# Side-chain preferences of a minibinder against a DUF4440 domain-containing protein

The target, a DUF4440 domain-containing protein from Phyllobacteriaceae, has the sequence: MRKETMSGFSEFMKIREAAAEAFTRGKTGEVVALSTSQEPASFFGPDGNILRGAAGVRSAYDEGGSQFGAGGDSRFEIVHAAEGGDIAYWAGVQEAVVEIGGRRVAMSLRVTELFRRENGEWKLVHRHADALRTDE

The starting design, a 75-residue minibinder with three helices, has the sequence: MSKEIKKELQKLLKELYSLIMMGFFSGDLKEAIKILIKALDIAENDDFSEDDIKKFEKYMKKLQKILKKVQKELQ

Backbone model:
């Protein structure tokens, strides 16, 4: 049914997943556009620190993804997703393949992302990603 | 080149790229990946010249140095 409580955010998650696919192919514009330009914004990475600041987070996506060749791919396995008012989230697994130096590298990530509705659009305000140990 | 060494370098490449996907971005990590790819290109040769061995050893030495910097940044 189109009128389930998740329909608007569920459609947005297709856009979010497409941005992740583009990111793994070296095209960062969509994920950068989805990332909030408003404070607060943050990213918890594997270094045990917090990357704080909307500009810094957007810059990190742009620099990181620009290194990938065109042969990548990404898929989300959504375990949890919910929307309430101007807040939404998903949590689950991201399966990704990136191409660099002519080599395909596969990875699995545990991911939680938080979104805030800003001027009628969903914006990514927080990502927490960490390695999933099934990368055999 | 040893099949085992090639496998270890491929595993390292996967580990370094997972850091990018998890949000860790540094100039040192970028440089480490570049050097690792150059070493892997040599390691994938079927026939190793003496020049190839010298280049490989040079890249591995550089890689070791830069990985220490990356590890320090992750602490």
């Amino acid at each position: 049914m189109r009128k389930e409580t998740m329909s608007g955010f569920s459609e947005f998650m297709k856009i979010r997943e497409a941005a992740a696919e583009a990111f793994t192919r070296g095209k960062t514009g969509e994920v950068v556009a989805l990332s909030t330009s408003q404070e607060p914004a943050s990213f918890f990475g594997p270094d045990g620190n917090i990357l704080r600041g909307a500009a810094g987070v957007r810059s990190a996506y742009d620099e990181g993804g620009s290194q990938f060749g065109a042969g990548g791919d990404s898929r989300f396995e959504i375990v949890h997703a919910a929307e309430g008012g101007d807040i939404a989230y998903w949590a689950g697994v991201q399966e990704a393949v990136v191409e660099i130096g002519g080599r395909r590298v596969a990875m699995s990530l545990r991911v939680t992302e938080l979104f805030r509705r800003e001027n009628g659009e969903w914006k990514l305000v927080h990502r927490h990603a960490d390695a999933l140990r099934t990368d055999e | 080149m040893s099949k085992e060494i090639k496998k270890e370098l491929q595993k390292l490449l996967k580990e370094l790229y997972s850091l990018i996907m998890m949000g860790f971005f540094s100039g040192d990590l970028k440089e480490a990946i570049k050097i690792l790819i150059k070493a892997l290109d040599i390691a994938e040769n079927d026939d190793f010249s003496e020049d190839d061995i010298k280049k490989f050893e040079k890249y591995m030495k550089k890689l070791q140095k830069i990985l220490k910097k990356v590890q320090k940044e992750l602490q």

The site spans helices, strands and loops of the target. Its helical part includes F23, T24, A60, E63, G64 and Q67, with F68 in an adjoining loop. The strands supply P46, a largely nonpolar series of V98, I100, V105, M107 and L109, and the charged residues R103, R127 and D130.

All structures and outcomes here are computed rather than measured, so every statement about binding is a prediction drawn from a modeled interface. Each candidate carries one or more swaps and is compared with the working design, the best design up to that point, from which it is made.

## Helix 1 and the loop that follows it

Swapping M to A at position 21, in the binder's first helix, is computed to be unfavorable. The swap cuts a long, flexible nonpolar side chain down to a methyl group. Neither the starting design nor this candidate can be placed reliably on the target, so no particular contact explains the result. The binder keeps M21.

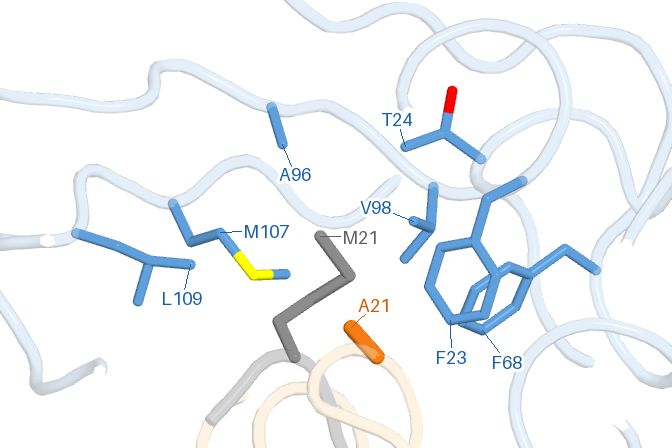
The swap of M to A at position 21, with the old side chain in gray, the new one in orange, and target residues including F23, T24, F68, M107 and L109 in blue. These views use one predicted model apiece and draw its polar contacts as dashes; only those that persist from model to model count as bonds in the text.

A candidate with Y to L at position 17, one turn earlier in the helix, is predicted to bind far better. With tyrosine the binder has no dependable placement, whereas with leucine it settles onto the site, and its L17 rests against target V98, I100 and V105. This aliphatic patch plausibly suits a compact nonpolar side chain better than a larger ring bearing a hydroxyl group. The candidate becomes the working design.

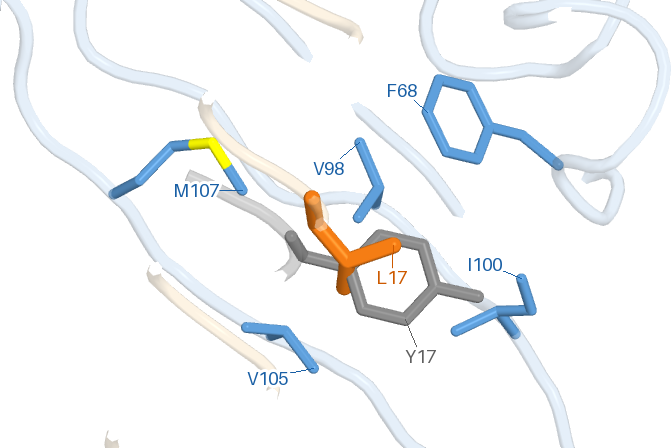
The swap of Y to L at position 17, shown with target F68, V98, I100, V105 and M107.

In the loop after helix 1, F to L at position 25 leaves predicted binding about the same. The phenylalanine lies along target A60, E63, G64 and Q67, while the smaller leucine reaches only E63. Elsewhere, binder M21 gains contact with target L109, and binder L74 with target D47, which may offset the loss. The working design retains F25.

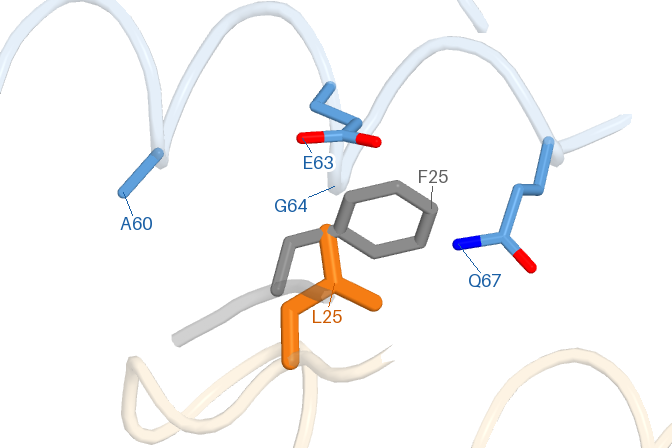
The swap of F to L at position 25, beside target A60, E63, G64 and Q67.

Back in helix 1, S to T at position 18 is computed to be favorable. Serine only grazes target M107 and L109, but threonine, which keeps the hydroxyl and adds a methyl group, packs against M107. Binder M21 also gains target L109, and binder F24 and L74 both meet target P46. The methyl group probably fills a little space against the nonpolar strand surface, and T18 is carried forward.

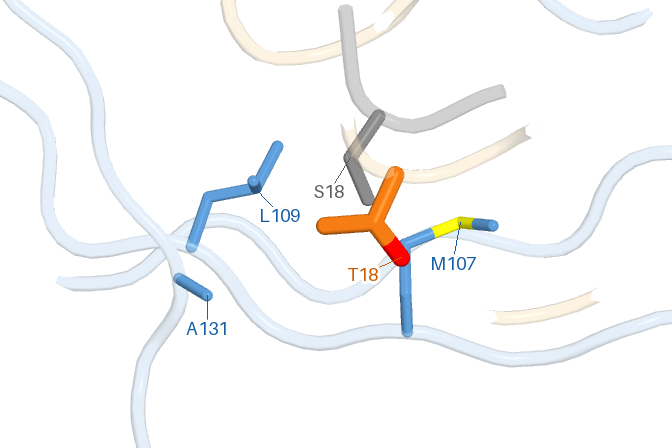
The swap of S to T at position 18, with target M107, L109 and A131.

The next candidate combines L to I at position 17 and I to F at position 20, both in helix 1, with F to S at position 25 in the loop. It is predicted to bind far worse. Isoleucine at position 17 still touches target I100 and V105 but loses V98. Phenylalanine at position 20 adds target Q67 to the existing contacts with G64 and F68. Serine at position 25 gives up target A60 and G64 and finds no lasting partner, and binder M21 loses target L109. Thinner nonpolar packing is a reasonable explanation, although no single swap can be blamed. None is kept.

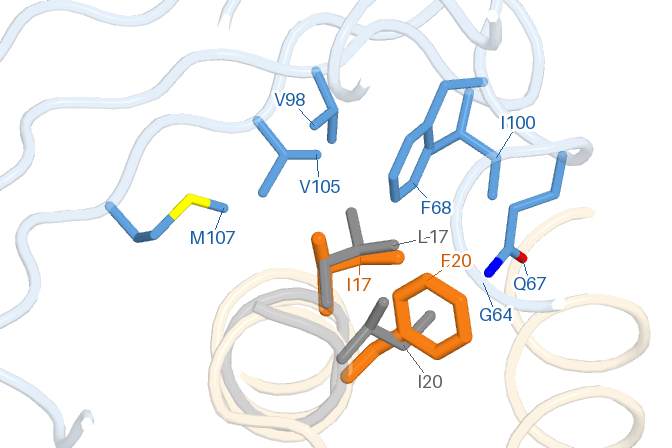
The swaps of L to I at position 17 and I to F at position 20, with target G64, Q67, F68, V98, I100, V105 and M107.

## Polar and nonpolar contacts across the helices

On helix 2, D to N at position 41 is computed to be roughly neutral. Aspartate forms a salt bridge with target R103, and asparagine, similar in shape but uncharged, makes a hydrogen bond to the same residue. The charge at this position therefore seems dispensable, perhaps because binder E44 also pairs with that arginine. D41 stays in the working design.

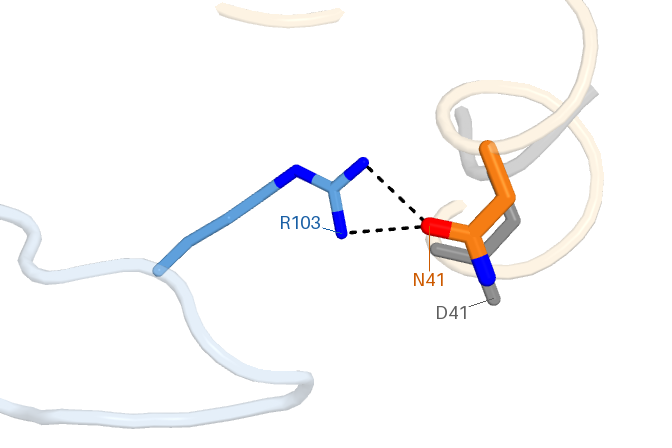
The swap of D to N at position 41, next to target R103.

With I to N at position 20 in helix 1, the binder is predicted to bind worse. Isoleucine packs against target G64 and F68. Asparagine replaces that packing with hydrogen bonds to target Q67 and the backbone of G64, while binder M22 gains target L109 and binder M21 loses target T24. An amide must shed water to form such bonds, so they likely fail to repay the lost nonpolar contact. The swap is dropped.

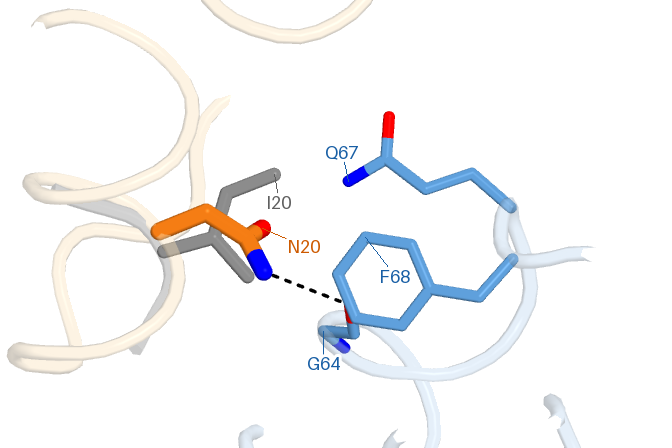
The swap of I to N at position 20, with target G64, Q67 and F68.

Another candidate alters each helix, with K to W at position 14 in the first, I to H at position 37 in the second and L to R at position 74 in the third. The combination is computed to be strongly unfavorable. In the working design, K14 lies against target V105 and M107, I37 against target I100 and G101, and L74 against target P46 and D47. After the swaps, the model no longer finds a trustworthy arrangement for the complex. Added bulk at position 14, polarity at 37 or charge at 74 could each disturb packing, but their effects cannot be separated. The working design is unchanged.

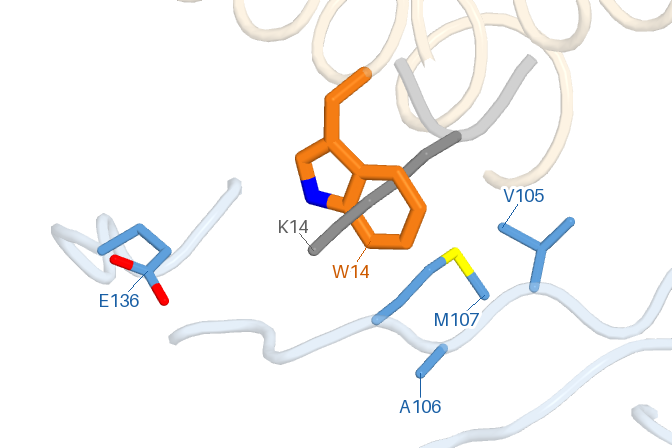
The swap of K to W at position 14, with target V105, A106, M107 and E136.

Swapping E to D at position 44, in helix 2, makes little difference to predicted binding. Aspartate is shorter by one methylene group yet preserves the salt bridge with target R103, so either acid appears able to reach it. Binder L40 gains a backbone hydrogen bond with the same arginine, without evident benefit. The candidate is not adopted.

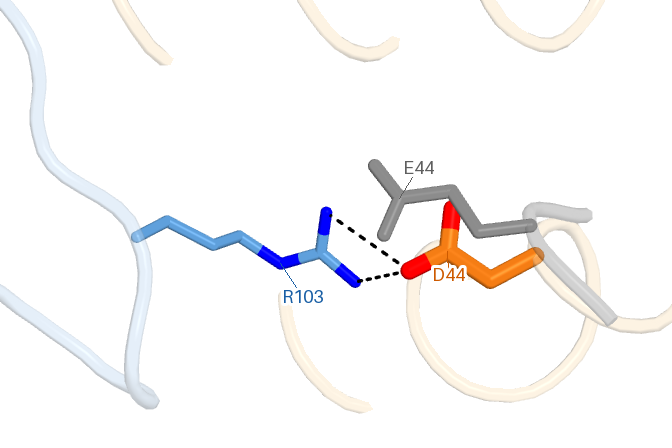
The swap of E to D at position 44, next to target R103.

## The ends of the binder chain

Near the N terminus, a candidate with S to P at position 2 is predicted to bind about as well as the working design. Neither residue makes a persistent contact with the target, which fits the lack of effect even though proline restricts the backbone. A new contact between binder L13 and target I100 brings no clear advantage, and the binder keeps S2.

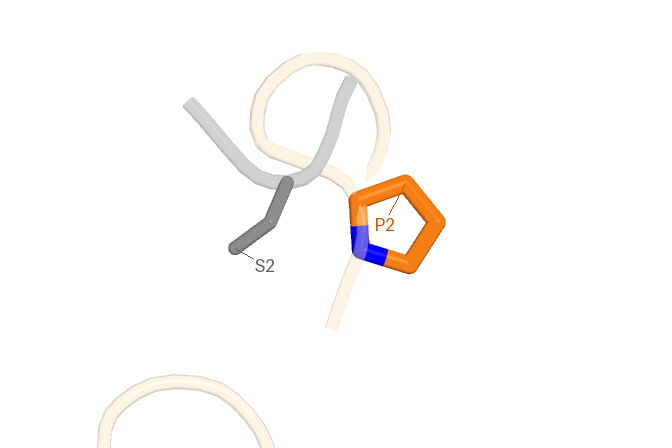
The swap of S to P at position 2, with no target residue near enough to be drawn.

At the far end of helix 3, L to Q at position 74 is computed to be about neutral. Leucine touches target P46 and D47, whereas glutamine sits against target N49. Contacts also shift along helix 1: binder I20 gains target F23, binder M21 trades target L109 for V98, and binder M22 picks up target L109. Meanwhile, binder L13 and L19 lose target V105 and P46, respectively. These gains and losses may roughly cancel, and leucine is retained.

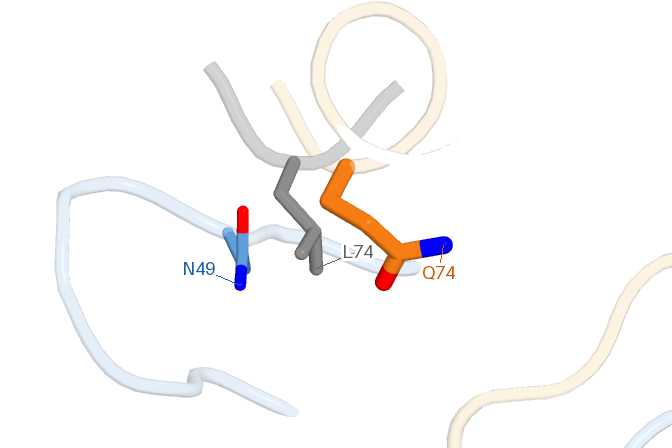
The swap of L to Q at position 74 near target N49, with the old binder superimposed on the new pose.

## The target-facing sides of helices 1 and 2

In helix 2, L to Q at position 40 is computed to be unfavorable. Both side chains pack against target R103, and binder L13 gains a contact with it as well, so the contacts alone do not explain the decline. One possibility is that a nonpolar side chain covers the arginine's hydrocarbon stem better than an amide does. The working design keeps L40.

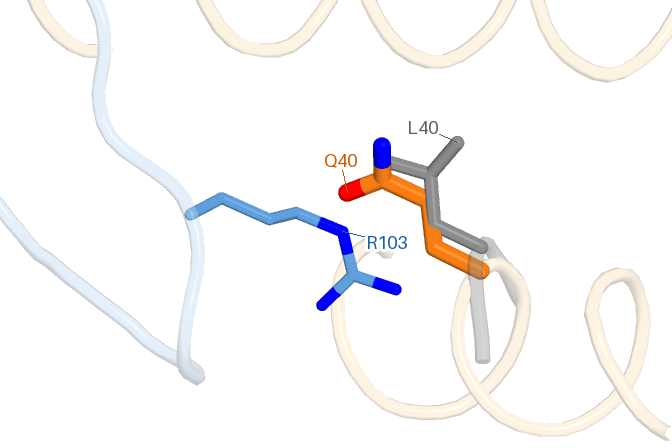
The swap of L to Q at position 40, beside target R103.

A candidate carrying M to H at position 22 in helix 1, G to Y at position 23 in the following loop and E to M at position 44 in helix 2 is predicted to bind far worse. Beforehand, binder M22 lies against target P46, A129, D130 and A131, binder G23 brushes target F43 and P46, and binder E44 pairs with target R103. Afterward, the binder's position on the target is uncertain. Histidine adds polarity, tyrosine may not fit where glycine did, and methionine cannot form a salt bridge. Any of these could contribute, and all three swaps are discarded.

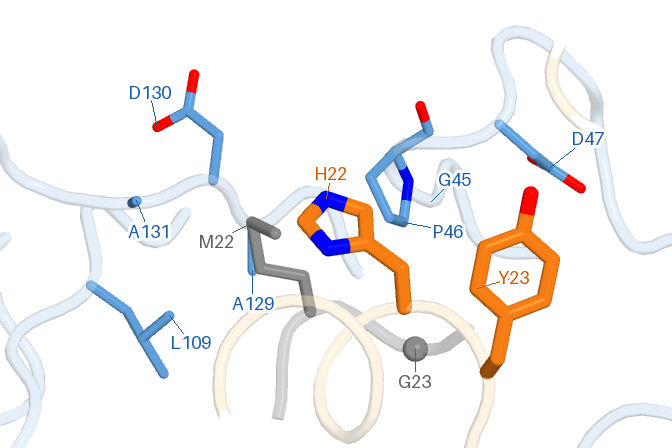
The swaps of M to H at position 22 and G to Y at position 23, overlaid on the working design's pose, with target G45, P46, D47, L109, A129, D130 and A131.

Swapping L to F at position 40 in helix 2 leaves predicted binding essentially level. Phenylalanine rests against target R103 as leucine does, and binder L13 again gains contact with that arginine. Taken with the glutamine result, this suggests that nonpolar character matters more here than exact shape. Leucine remains in place.

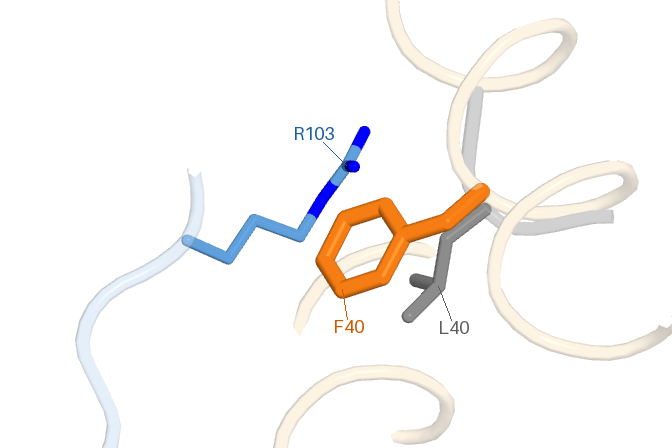
The swap of L to F at position 40, beside target R103.

In helix 1, M to W at position 21 is computed to be strongly unfavorable. Methionine nestles among target F23, T24, F68, M107 and L109 and has a backbone hydrogen bond with target R127. Tryptophan keeps all of these and adds target A96 and V98, but binder L17 loses its own contact with V98. The rigid ring may crowd the pocket and displace its neighbor, so touching more residues need not mean a better fit. Since alanine is also unfavorable, albeit in the starting design, the pocket seems to prefer an intermediate size. Methionine is kept.

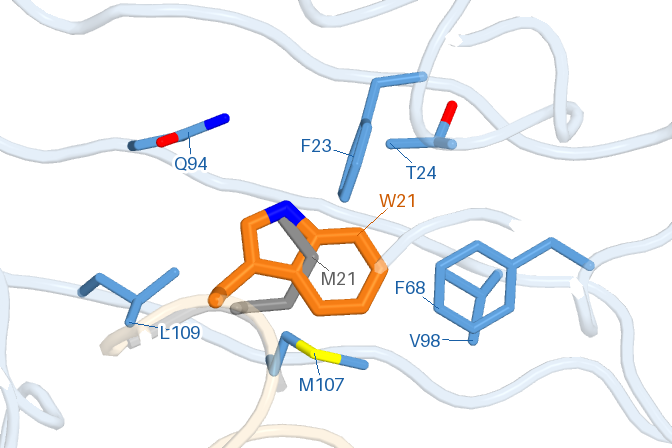
The swap of M to W at position 21, with target F23, T24, F68, Q94, V98, M107 and L109.

Combining D to N at position 28 and E to D at position 44, both in helix 2, with Q to H at position 75 at the C terminus gives a candidate predicted to bind better. Position 28 has no stable target contact in either form, position 44 keeps its salt bridge with target R103, and position 75 only skims target D47 before and after. Elsewhere, binder M22 gains target L109, binder F25 gains target Q67, and binder L40 gains a backbone hydrogen bond with target R103, while binder L74 loses target D47. The swap at position 44 is neutral alone, which points to the other swaps or to the combination, but the contacts do not single out a cause. All three are carried forward.

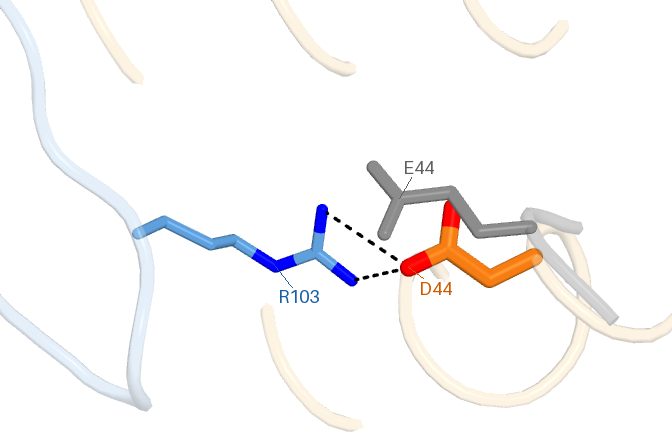
The swap of E to D at position 44 in the combined candidate, with target R103.

## The interface as a whole

This last candidate is the best design overall. It has a confidently modeled interface and is predicted to bind far better than the starting design. It carries Y to L at position 17, S to T at position 18, D to N at position 28, E to D at position 44 and Q to H at position 75.

Its sequence is: MSKEIKKELQKLLKELLTLIMMGFFSGNLKEAIKILIKALDIADNDDFSEDDIKKFEKYMKKLQKILKKVQKELH

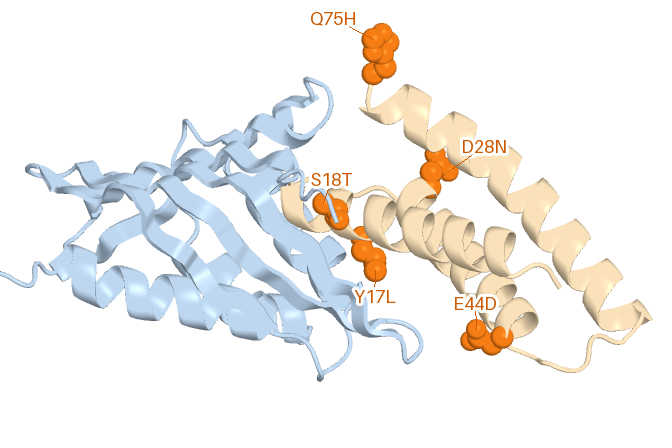
The whole final complex, with the target in pale blue, the binder in pale orange and the side chains that differ from the start as orange spheres.

## What the target wants from a binder

The predictions favor a largely nonpolar face on helix 1, with side chains sized to the surface they meet. Leucine at position 17 suits target V98, I100 and V105, and it gives the largest predicted gain. Threonine is preferred to serine at position 18, isoleucine to asparagine at position 20, and methionine to both alanine and tryptophan at position 21. Binder K14, M22 and I37 extend the packing, though they are altered only in combinations, so their individual importance is uncertain.

Around target R103, the predictions favor a nonpolar residue at binder position 40, either leucine or phenylalanine, with polar partners nearby. Aspartate or asparagine serves at position 41, and either acid at position 44. There is also latitude for proline at position 2, leucine at position 25 and glutamine at position 74.

The predictions disfavor tyrosine at position 17, a very small or very bulky residue at position 21, and amides in place of the nonpolar residues at positions 20 and 40. They also weigh against changing several packing or charge-pairing residues at once. On this site, they favor well-fitted nonpolar contact over extra hydrogen bonds or bulk gained at its expense.